A phenylalanine on a helix, flanked by lysines, marked the binding site on the target, a DUF1447 family protein from the Terrabacteria group. The binder was a nanobody of 114 residues, numbered here sequentially along its chain, as is the target. Every complex was a computer model, and every outcome is a prediction drawn from those models, with nothing measured.

Target sequence: MKVYKLNYQHHKDIVDDNVLTMFVTADNQDEVEAFAKKLHYKIEHLSPLTKKEFEDEKAKDSHYRLEHVDHYLN

Starting nanobody: QVQLQESGGGLVQAGGSLRLSCAASGSTISNYFMGWYRQAPGKQREFVAISLGGDTPYAGSVKGRFTISRDNAKNTVYLQMNSLEPEDTAVYYCNVQTFGTEYWGQGTQVTVSA

Modelled complex:
């Protein structure tokens, strides 16, 4: 199980170029891509994080979003 | 290298509780993601819970019944299992993710009788 930083856009935000960030727990990148496809997200960037990197990223936003793919793909 | 030793498995009646322990050596667990997986006979190994530090994602089937926790002073991760069901019968494995490598314990058997 890894933590991914997902930079994405909602497909329905046609007039908005706002890139959003969330964290996703998954076994591999393919699961995160399936998660994004199911939720109709356009992936801008996707990368796995170490624990230190995840802690550093969380410190940038006290209202971070964290999701687990199993809740969406099963 | 990280070495993991699971303990606390056994036979328990449905509705009962067990606490699994995973003692780590060779590295400090506070630096890494730690998790629990399980494998029932004839099934693929499945995710149970992961400790990301302050965040603890769970599999949907165990959410609200199982709790993962850490004791950094003892270099140990725990799985508190409440309201056990026969479907929870499996070998439970502790896992640590380090830089590019996964380490697994030998597993501990949990058997839940009706």
């Amino acid at each position: 199980m890894k933590v991914y930083k997902l930079n994405y856009q909602h497909h329905k935000d046609i007039v908005d170029d706002n890139v959003l960030t969330m964290f996703v727990t998954a076994d591999n990148q393919d699961e995160v891509e399936a998660f994004a496809k199911k939720l109709h997200y356009k992936i801008e960037h996707l990368s796995p994080l170490t624990k230190k990197e995840f802690e550093d990223e969380k410190a940038k936003d006290s209202h971070y979003r964290l999701e687990h793919v199993d809740h969406y793909l099963n | 290298q990280v070495q993991l030793q699971e303990s606390g498995g056994g036979l328990v009646q449905a509705g009962g509780s067990l606490r699994l322990s995973c003692a780590a050596s060779g590295s400090t667990i506070s630096n890494y993601f730690m998790g629990w997986y399980r494998q029932a006979p004839g099934k693929q190994r499945e995710f149970v819970a992961i400790s990301l530090g302050g965040d603890t994602p769970y599999a949907g089937s165990v959410k609200g019944r199982f709790t993962i926790s850490r004791d950094n002073a003892k270099n140990t991760v725990y799985l508190q299992m409440n309201s056990l069901e026969p479907e929870d019968t499996a070998v439970y494995y502790c896992n640590v993710q380090t830089f590019g490598t996964e380490y697994w314990g030998q597993g501990t058997q949990v058997t839940v009788s009706a």

That phenylalanine was Phe54. At the start, the binder's Phe33 (CDR1) and Leu52 (CDR2) lay against it and the target's Val3. The binder's Asp55 formed a salt bridge with target Lys58 and a hydrogen bond to Tyr64, while its Tyr37, Phe47 and Ile50 gathered around target Met1.

The first design carried Glu102→Asn in the binder's CDR3 and scored below the start. Glu102 had only grazed the target's Met1, and with the neutral amide the complex could not be modeled reliably. So faint a contact did not explain the loss.

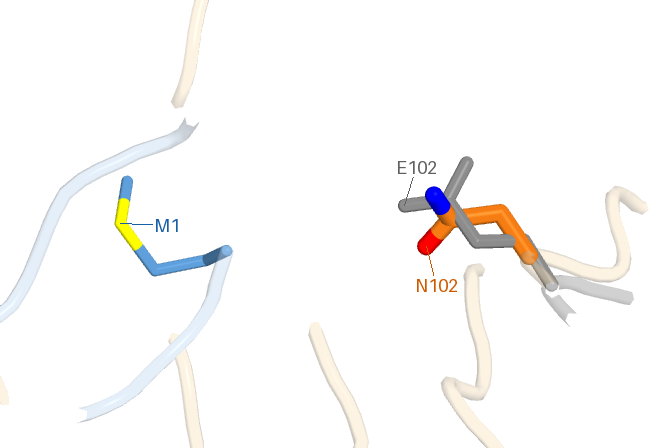
Glu102→Asn near target Met1, with the old side chain in gray, the new one in orange and target residues in blue. Each close-up shows one of several predicted models, with close polar atoms joined by dashes; the text goes by what most predictions agree on, which may be fewer bonds.

Asn31→Asp in CDR1, with Gly54→Asn and Asp55→Ala in CDR2, also scored below the start. The binder's Asn31 and Gly54 had merely brushed target Lys51 and Lys58, but Asp55 had held Lys58 and Tyr64 and rested on Leu66. No dependable binding position emerged. Alanine can make neither of those polar bonds, which made it the likeliest cause, though it was not tested alone.

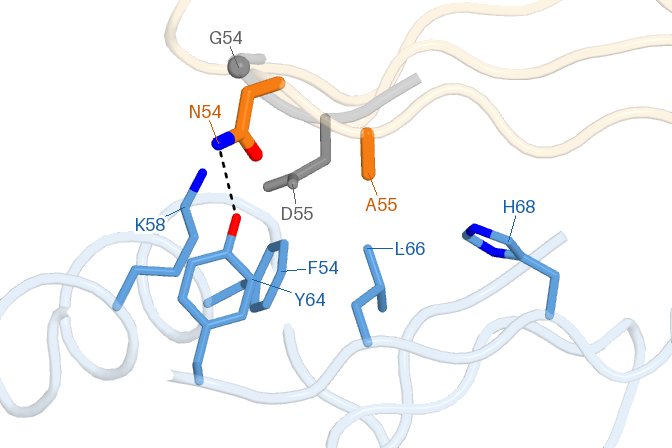
Asp55→Ala and Gly54→Asn beside target Phe54, Lys58, Tyr64, Leu66 and His68.

Pairing Asn31→Asp with Phe99→Ala in CDR3 gave a design that scored level with the start, which stayed the running best. Binder residue 31 remained at the fringe of target Lys51. Phe99 had leaned on target Thr50, which alanine scarcely reached, so the ring's contact appeared to be worth little.

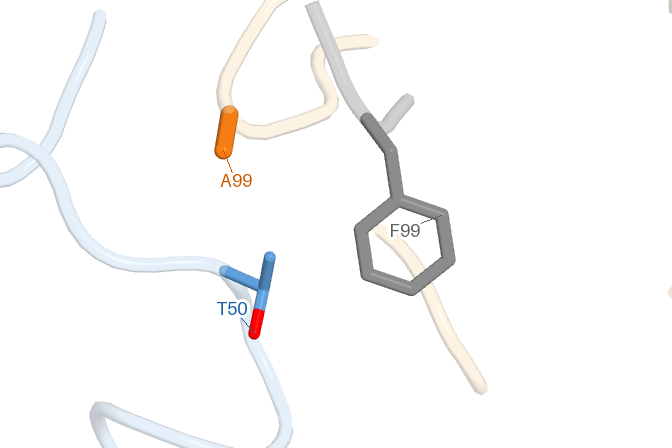
Phe99→Ala near target Thr50, with the old binder laid onto the new pose.

With Gly100→Tyr alone in CDR3, the design scored below the start. The glycine had made no lasting contact with the target, and the tyrosine version found no reliable placement. Replacing glycine adds bulk and restricts the backbone, which this version of the loop may not have accommodated.

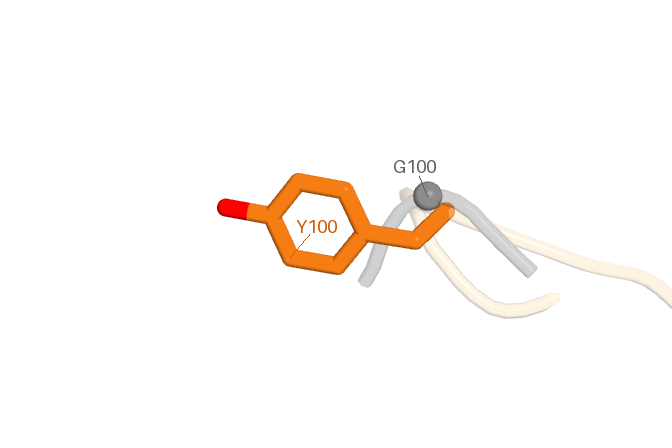
Gly100→Tyr, with no target residue close enough to be drawn.

The next design combined Ser30→Asp in CDR1, Pro57→Leu in CDR2 and Phe99→Ala, and it scored above the start. Asp30 kept serine's backbone hydrogen bond to target Lys51 and added a salt bridge to it. Pro57 had skimmed target Thr25, Leu66 and His68, whereas the longer leucine settled on Thr25. Ala99 now lay against target Pro48, Leu49 and Thr50, perhaps because a small side chain let CDR3 come closer. No single edit could claim the gain, and all three went into the new running best.

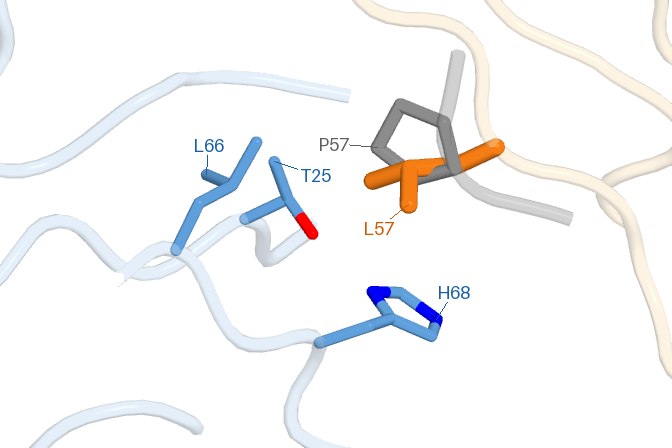
Pro57→Leu among target Thr25, Leu66 and His68.

Asp30→Glu, Leu52→Val and, in CDR3, Gln97→Arg together scored far below the running best. Asp30 had paired with target Lys51, Leu52 had covered Val3, Phe54 and Leu66, and Gln97 had lain along Met1 and Lys2. The new complex was too uncertain to read. Valine may have been too short for the hydrophobic patch, and arginine would have brought positive charge toward the target's Lys2 and amino terminus.

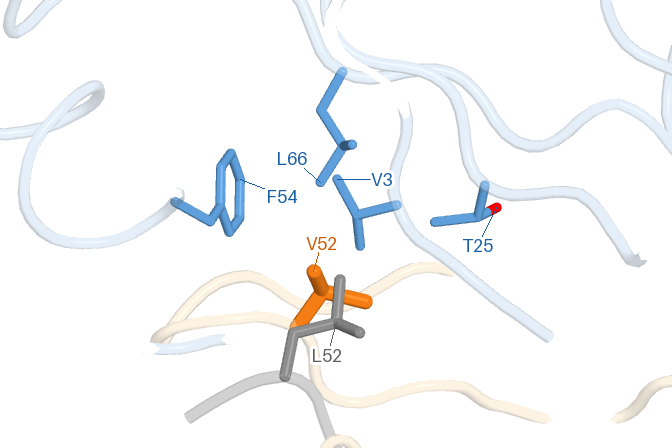
Leu52→Val facing target Val3, Thr25, Phe54 and Leu66.

A design with Asp30→Gly, Asp55→Glu and Gln97→Glu likewise scored far below the running best. Glycine removed the carboxylate that had met target Lys51. The other edits lengthened the acid at target Lys58 and put a charge beside Met1 and Lys2. With no trustworthy model of the complex, their effects could not be separated.

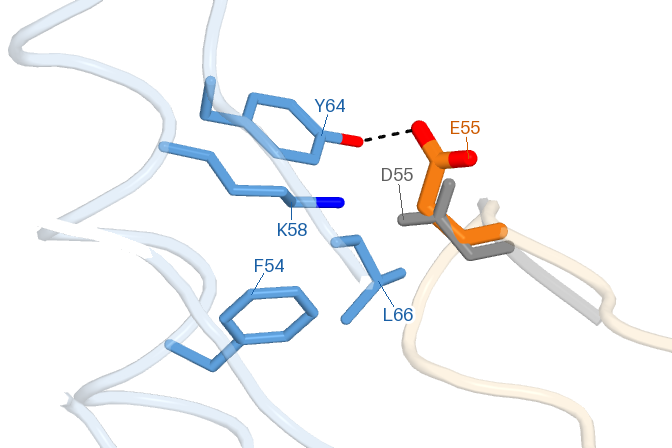
Asp55→Glu near target Phe54, Lys58, Tyr64 and Leu66.

Asp30→Asn with Asp55→Phe scored far below the running best. These edits removed the binder's acids opposite target Lys51 and Lys58, and no convincing complex formed. A phenyl ring might have suited the nearby target Leu66, but it could neither pair with a lysine nor accept Tyr64's hydrogen bond.

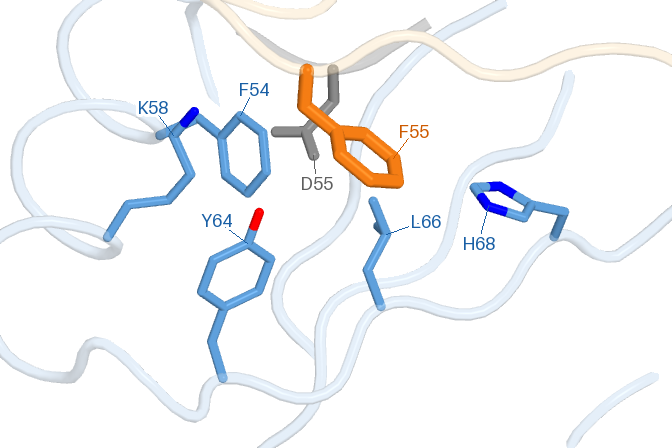
Asp55→Phe beside target Phe54, Lys58, Tyr64, Leu66 and His68.

Asp55→Glu came with Thr98→Asp in CDR3, and this design scored above the running best and replaced it. The binder's Glu55 preserved the salt bridge to target Lys58 and the hydrogen bond to Tyr64, and its longer chain packed on Phe54 as well as Leu66. Asp98 rested on target Thr50, where threonine had made no consistent contact. The added packing seemed to outweigh several costs: the new glutamate sat near the target's own Glu55, the binder's Leu52 left Leu66, and its Tyr37 lost a hydrogen bond to target Asp27. Since glutamate at binder position 55 was evidently workable, the earlier design containing it had probably suffered from its companion edits.

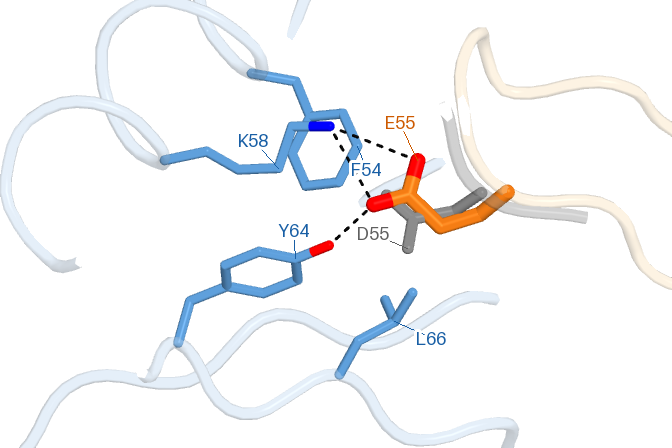
Asp55→Glu with target Phe54, Lys58, Tyr64 and Leu66.

Reverting two positions, with Asp30→Ser and Glu55→Asp, produced a design that scored far below the running best. Ser30 kept the backbone hydrogen bond to target Lys51 but had no charge for a salt bridge. Asp55 still bonded to target Lys58 and Tyr64 but no longer packed on Phe54. The binder's Leu57 also came off target His68. Renewed contacts from Leu52 to target Leu66 and from Gln97 to Lys2 apparently did not compensate.

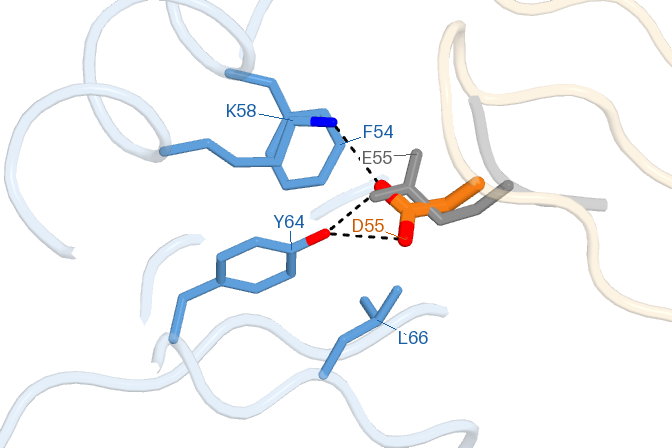
Glu55→Asp near target Phe54, Lys58, Tyr64 and Leu66.

The combination of Asp30→Asn, Glu55→Met and Leu57→Tyr scored far below the running best. Asn30 retained only the backbone hydrogen bond to target Lys51. Met55 lay on target Tyr64 and Leu66, without glutamate's polar bonds or its contact with Phe54. Leu57 had by then been resting on target Met1 and His68, while tyrosine reached from His68 to Asp70 and His71, hydrogen bonding to the last two. Those new bonds at the edge of the site did not appear to make up for the lost salt bridges.

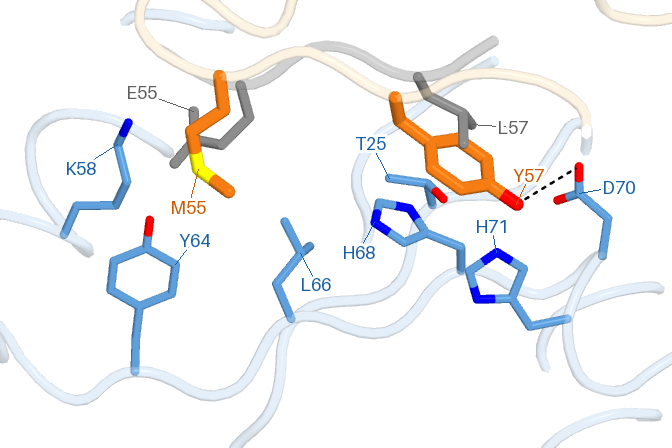
Glu55→Met and Leu57→Tyr with target Thr25, Lys58, Tyr64, Leu66, His68, Asp70 and His71.

Glu55→Asp, Gln97→Asn and Asp98→Asn were made together, and the result scored below the running best. Aspartate again kept the bonds to target Lys58 and Tyr64 while giving up Phe54. The shorter Asn97 traded target Met1 for Lys2, and Asn98 stayed on Thr50 and added a hydrogen bond to the backbone of Lys51. The binder's Tyr37, Phe47 and Leu52 gained contacts, but Leu57 lost target His68 and Ala99 lost Pro48. Both returns to aspartate had now accompanied a decline, suggesting that glutamate's reach mattered.

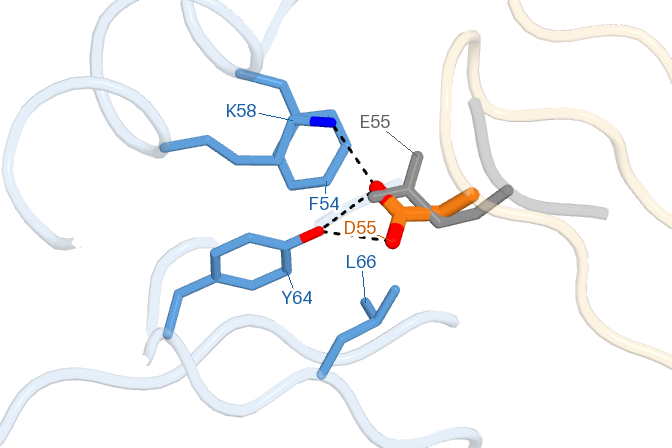
Glu55→Asp beside target Phe54, Lys58, Tyr64 and Leu66.

Gly100→Tyr was tried again on its own, and the design scored above the running best, so the tyrosine was kept. Where glycine had offered no stable contact, the ring lay on target Thr50, and the binder's Ala99 gained packing against Leu49. The same edit had hurt the starting nanobody. Its neighbors had since changed from Thr98 and Phe99 to Asp98 and Ala99, which plausibly left room for a ring, although the binder differed elsewhere too.

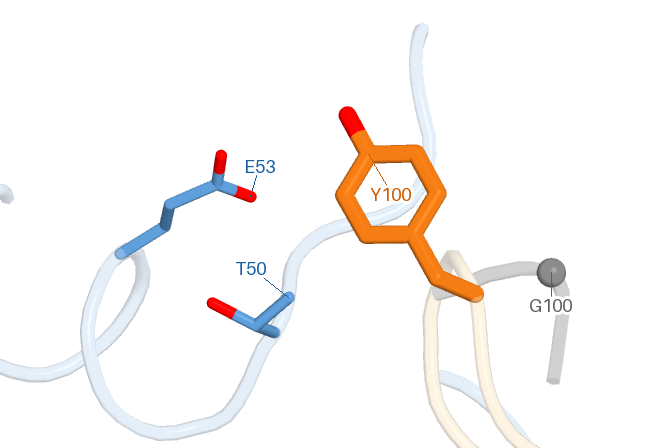
Gly100→Tyr next to target Thr50 and Glu53.

A design carrying Asn31→Asp and Tyr32→Asn in CDR1 and Gly54→Val in CDR2 scored above the running best and took its place. Binder residues 31 and 32 only brushed target Lys51 before and after, and residue 54 had no persistent contact in either form. Elsewhere, the binder's Glu55 added packing against target Lys58, and its Arg70 was no longer close to the like charge of target Lys51. The salt bridge between Asp30 and Lys51 disappeared, so it was not indispensable. The edited residues' own contacts did not explain the gain, which may have come from a shift in the loops.

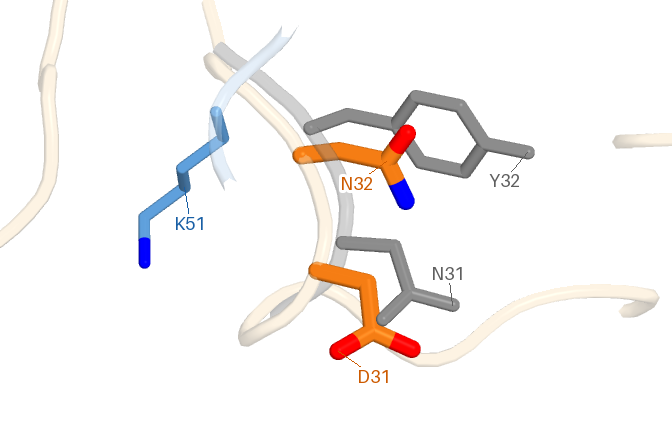
Asn31→Asp and Tyr32→Asn near target Lys51.

The single edit Asp31→Ser scored about even with the running best, and aspartate stayed. Both side chains made only glancing contact with target Lys51. The charge at this position therefore seemed to contribute little.

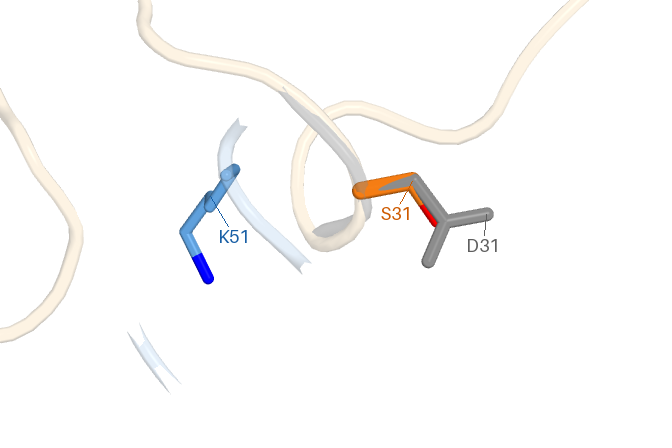
Asp31→Ser near target Lys51.

Asp31→Phe, Gln97→His and Asp98→Pro left the design scoring far below the running best. Asp31 had been peripheral, but Gln97 had hydrogen bonded to the backbone of target Met1 and packed on Lys2, and Asp98 had rested on Thr50. No reliable complex was obtained. Histidine may have missed glutamine's hydrogen bond and proline may have bent CDR3 away, though a bulky ring in CDR1 could also have contributed.

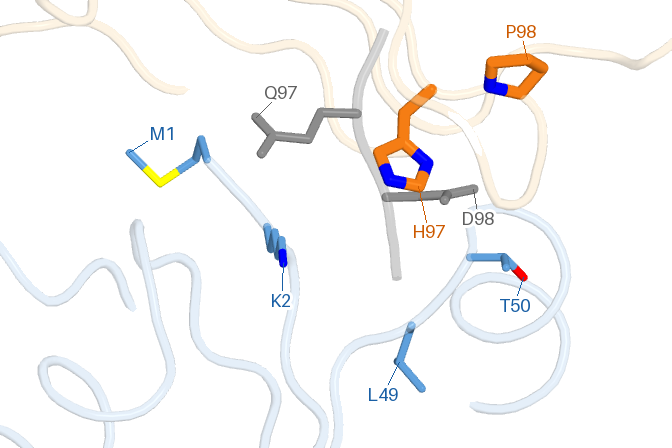
Gln97→His and Asp98→Pro, laid onto the earlier design's pose, with target Met1, Lys2, Leu49 and Thr50.

Leu52→Arg with Leu57→Trp scored far below the running best. Leu52 had covered target Val3 and Phe54, and Leu57 had lain on His68. The variant had no well-defined binding position. Arginine would have put a charge on a hydrophobic patch bordered by lysines, and tryptophan may have been too large for leucine's place.

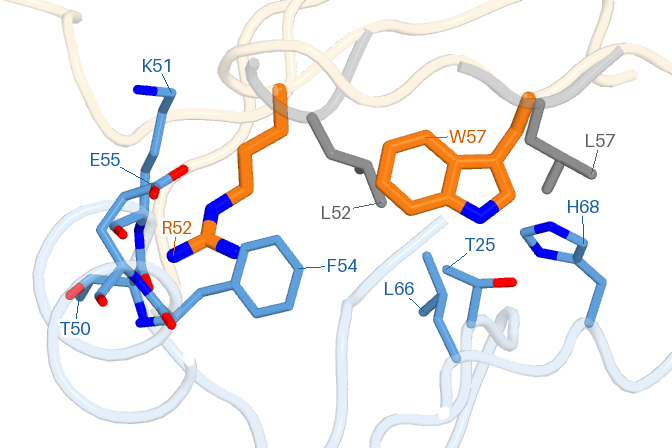
Leu52→Arg and Leu57→Trp, laid onto the earlier design's pose, with target Thr25, Thr50, Lys51, Phe54, Glu55, Leu66 and His68.

The best design overall was the one completed by Asn31→Asp, Tyr32→Asn and Gly54→Val. It also carried Ser30→Asp, Asp55→Glu, Pro57→Leu, Thr98→Asp, Phe99→Ala and Gly100→Tyr. It scored far above the start, and its interface was predicted with confidence.

Final nanobody: QVQLQESGGGLVQAGGSLRLSCAASGSTIDDNFMGWYRQAPGKQREFVAISLGVETLYAGSVKGRFTISRDNAKNTVYLQMNSLEPEDTAVYYCNVQDAYTEYWGQGTQVTVSA

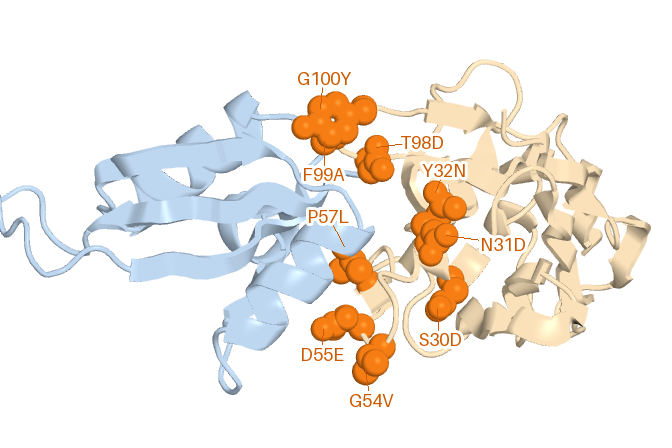
The final complex, with the target in pale blue, the binder in pale orange and the side chains that differ from the start as orange spheres.

The predictions favored a hydrophobic center, with the binder's Phe33 and Leu52 over target Val3 and Phe54, and Leu57 on target His68. Beside it they favored glutamate at binder position 55, able to bond with target Lys58 and Tyr64 while packing on Phe54 and Leu66. Target Met1 was held by the packing of the binder's Phe47 and Ile50 and by hydrogen bonds from Tyr37 and Gln97 to its backbone. Along target Pro48, Leu49 and Thr50, the preferred CDR3 had a small Ala99, whose backbone bonded to that of Leu49, between Asp98 and an aromatic Tyr100. Aspartate was favored at binder position 30, facing target Lys51, even without a lasting salt bridge, while position 31 accepted different small polar residues.

The models disfavored designs that removed the acid at binder position 55, shortened or charged Leu52, put a large ring at 57, replaced Gln97 or Asp30, or put proline at 98. Those edits all came in groups, so each is a tentative warning. Tested alone, asparagine in place of the binder's Glu102 was unfavorable, and tyrosine at 100 was predicted to help only in the binder whose neighboring CDR3 residues had already been changed.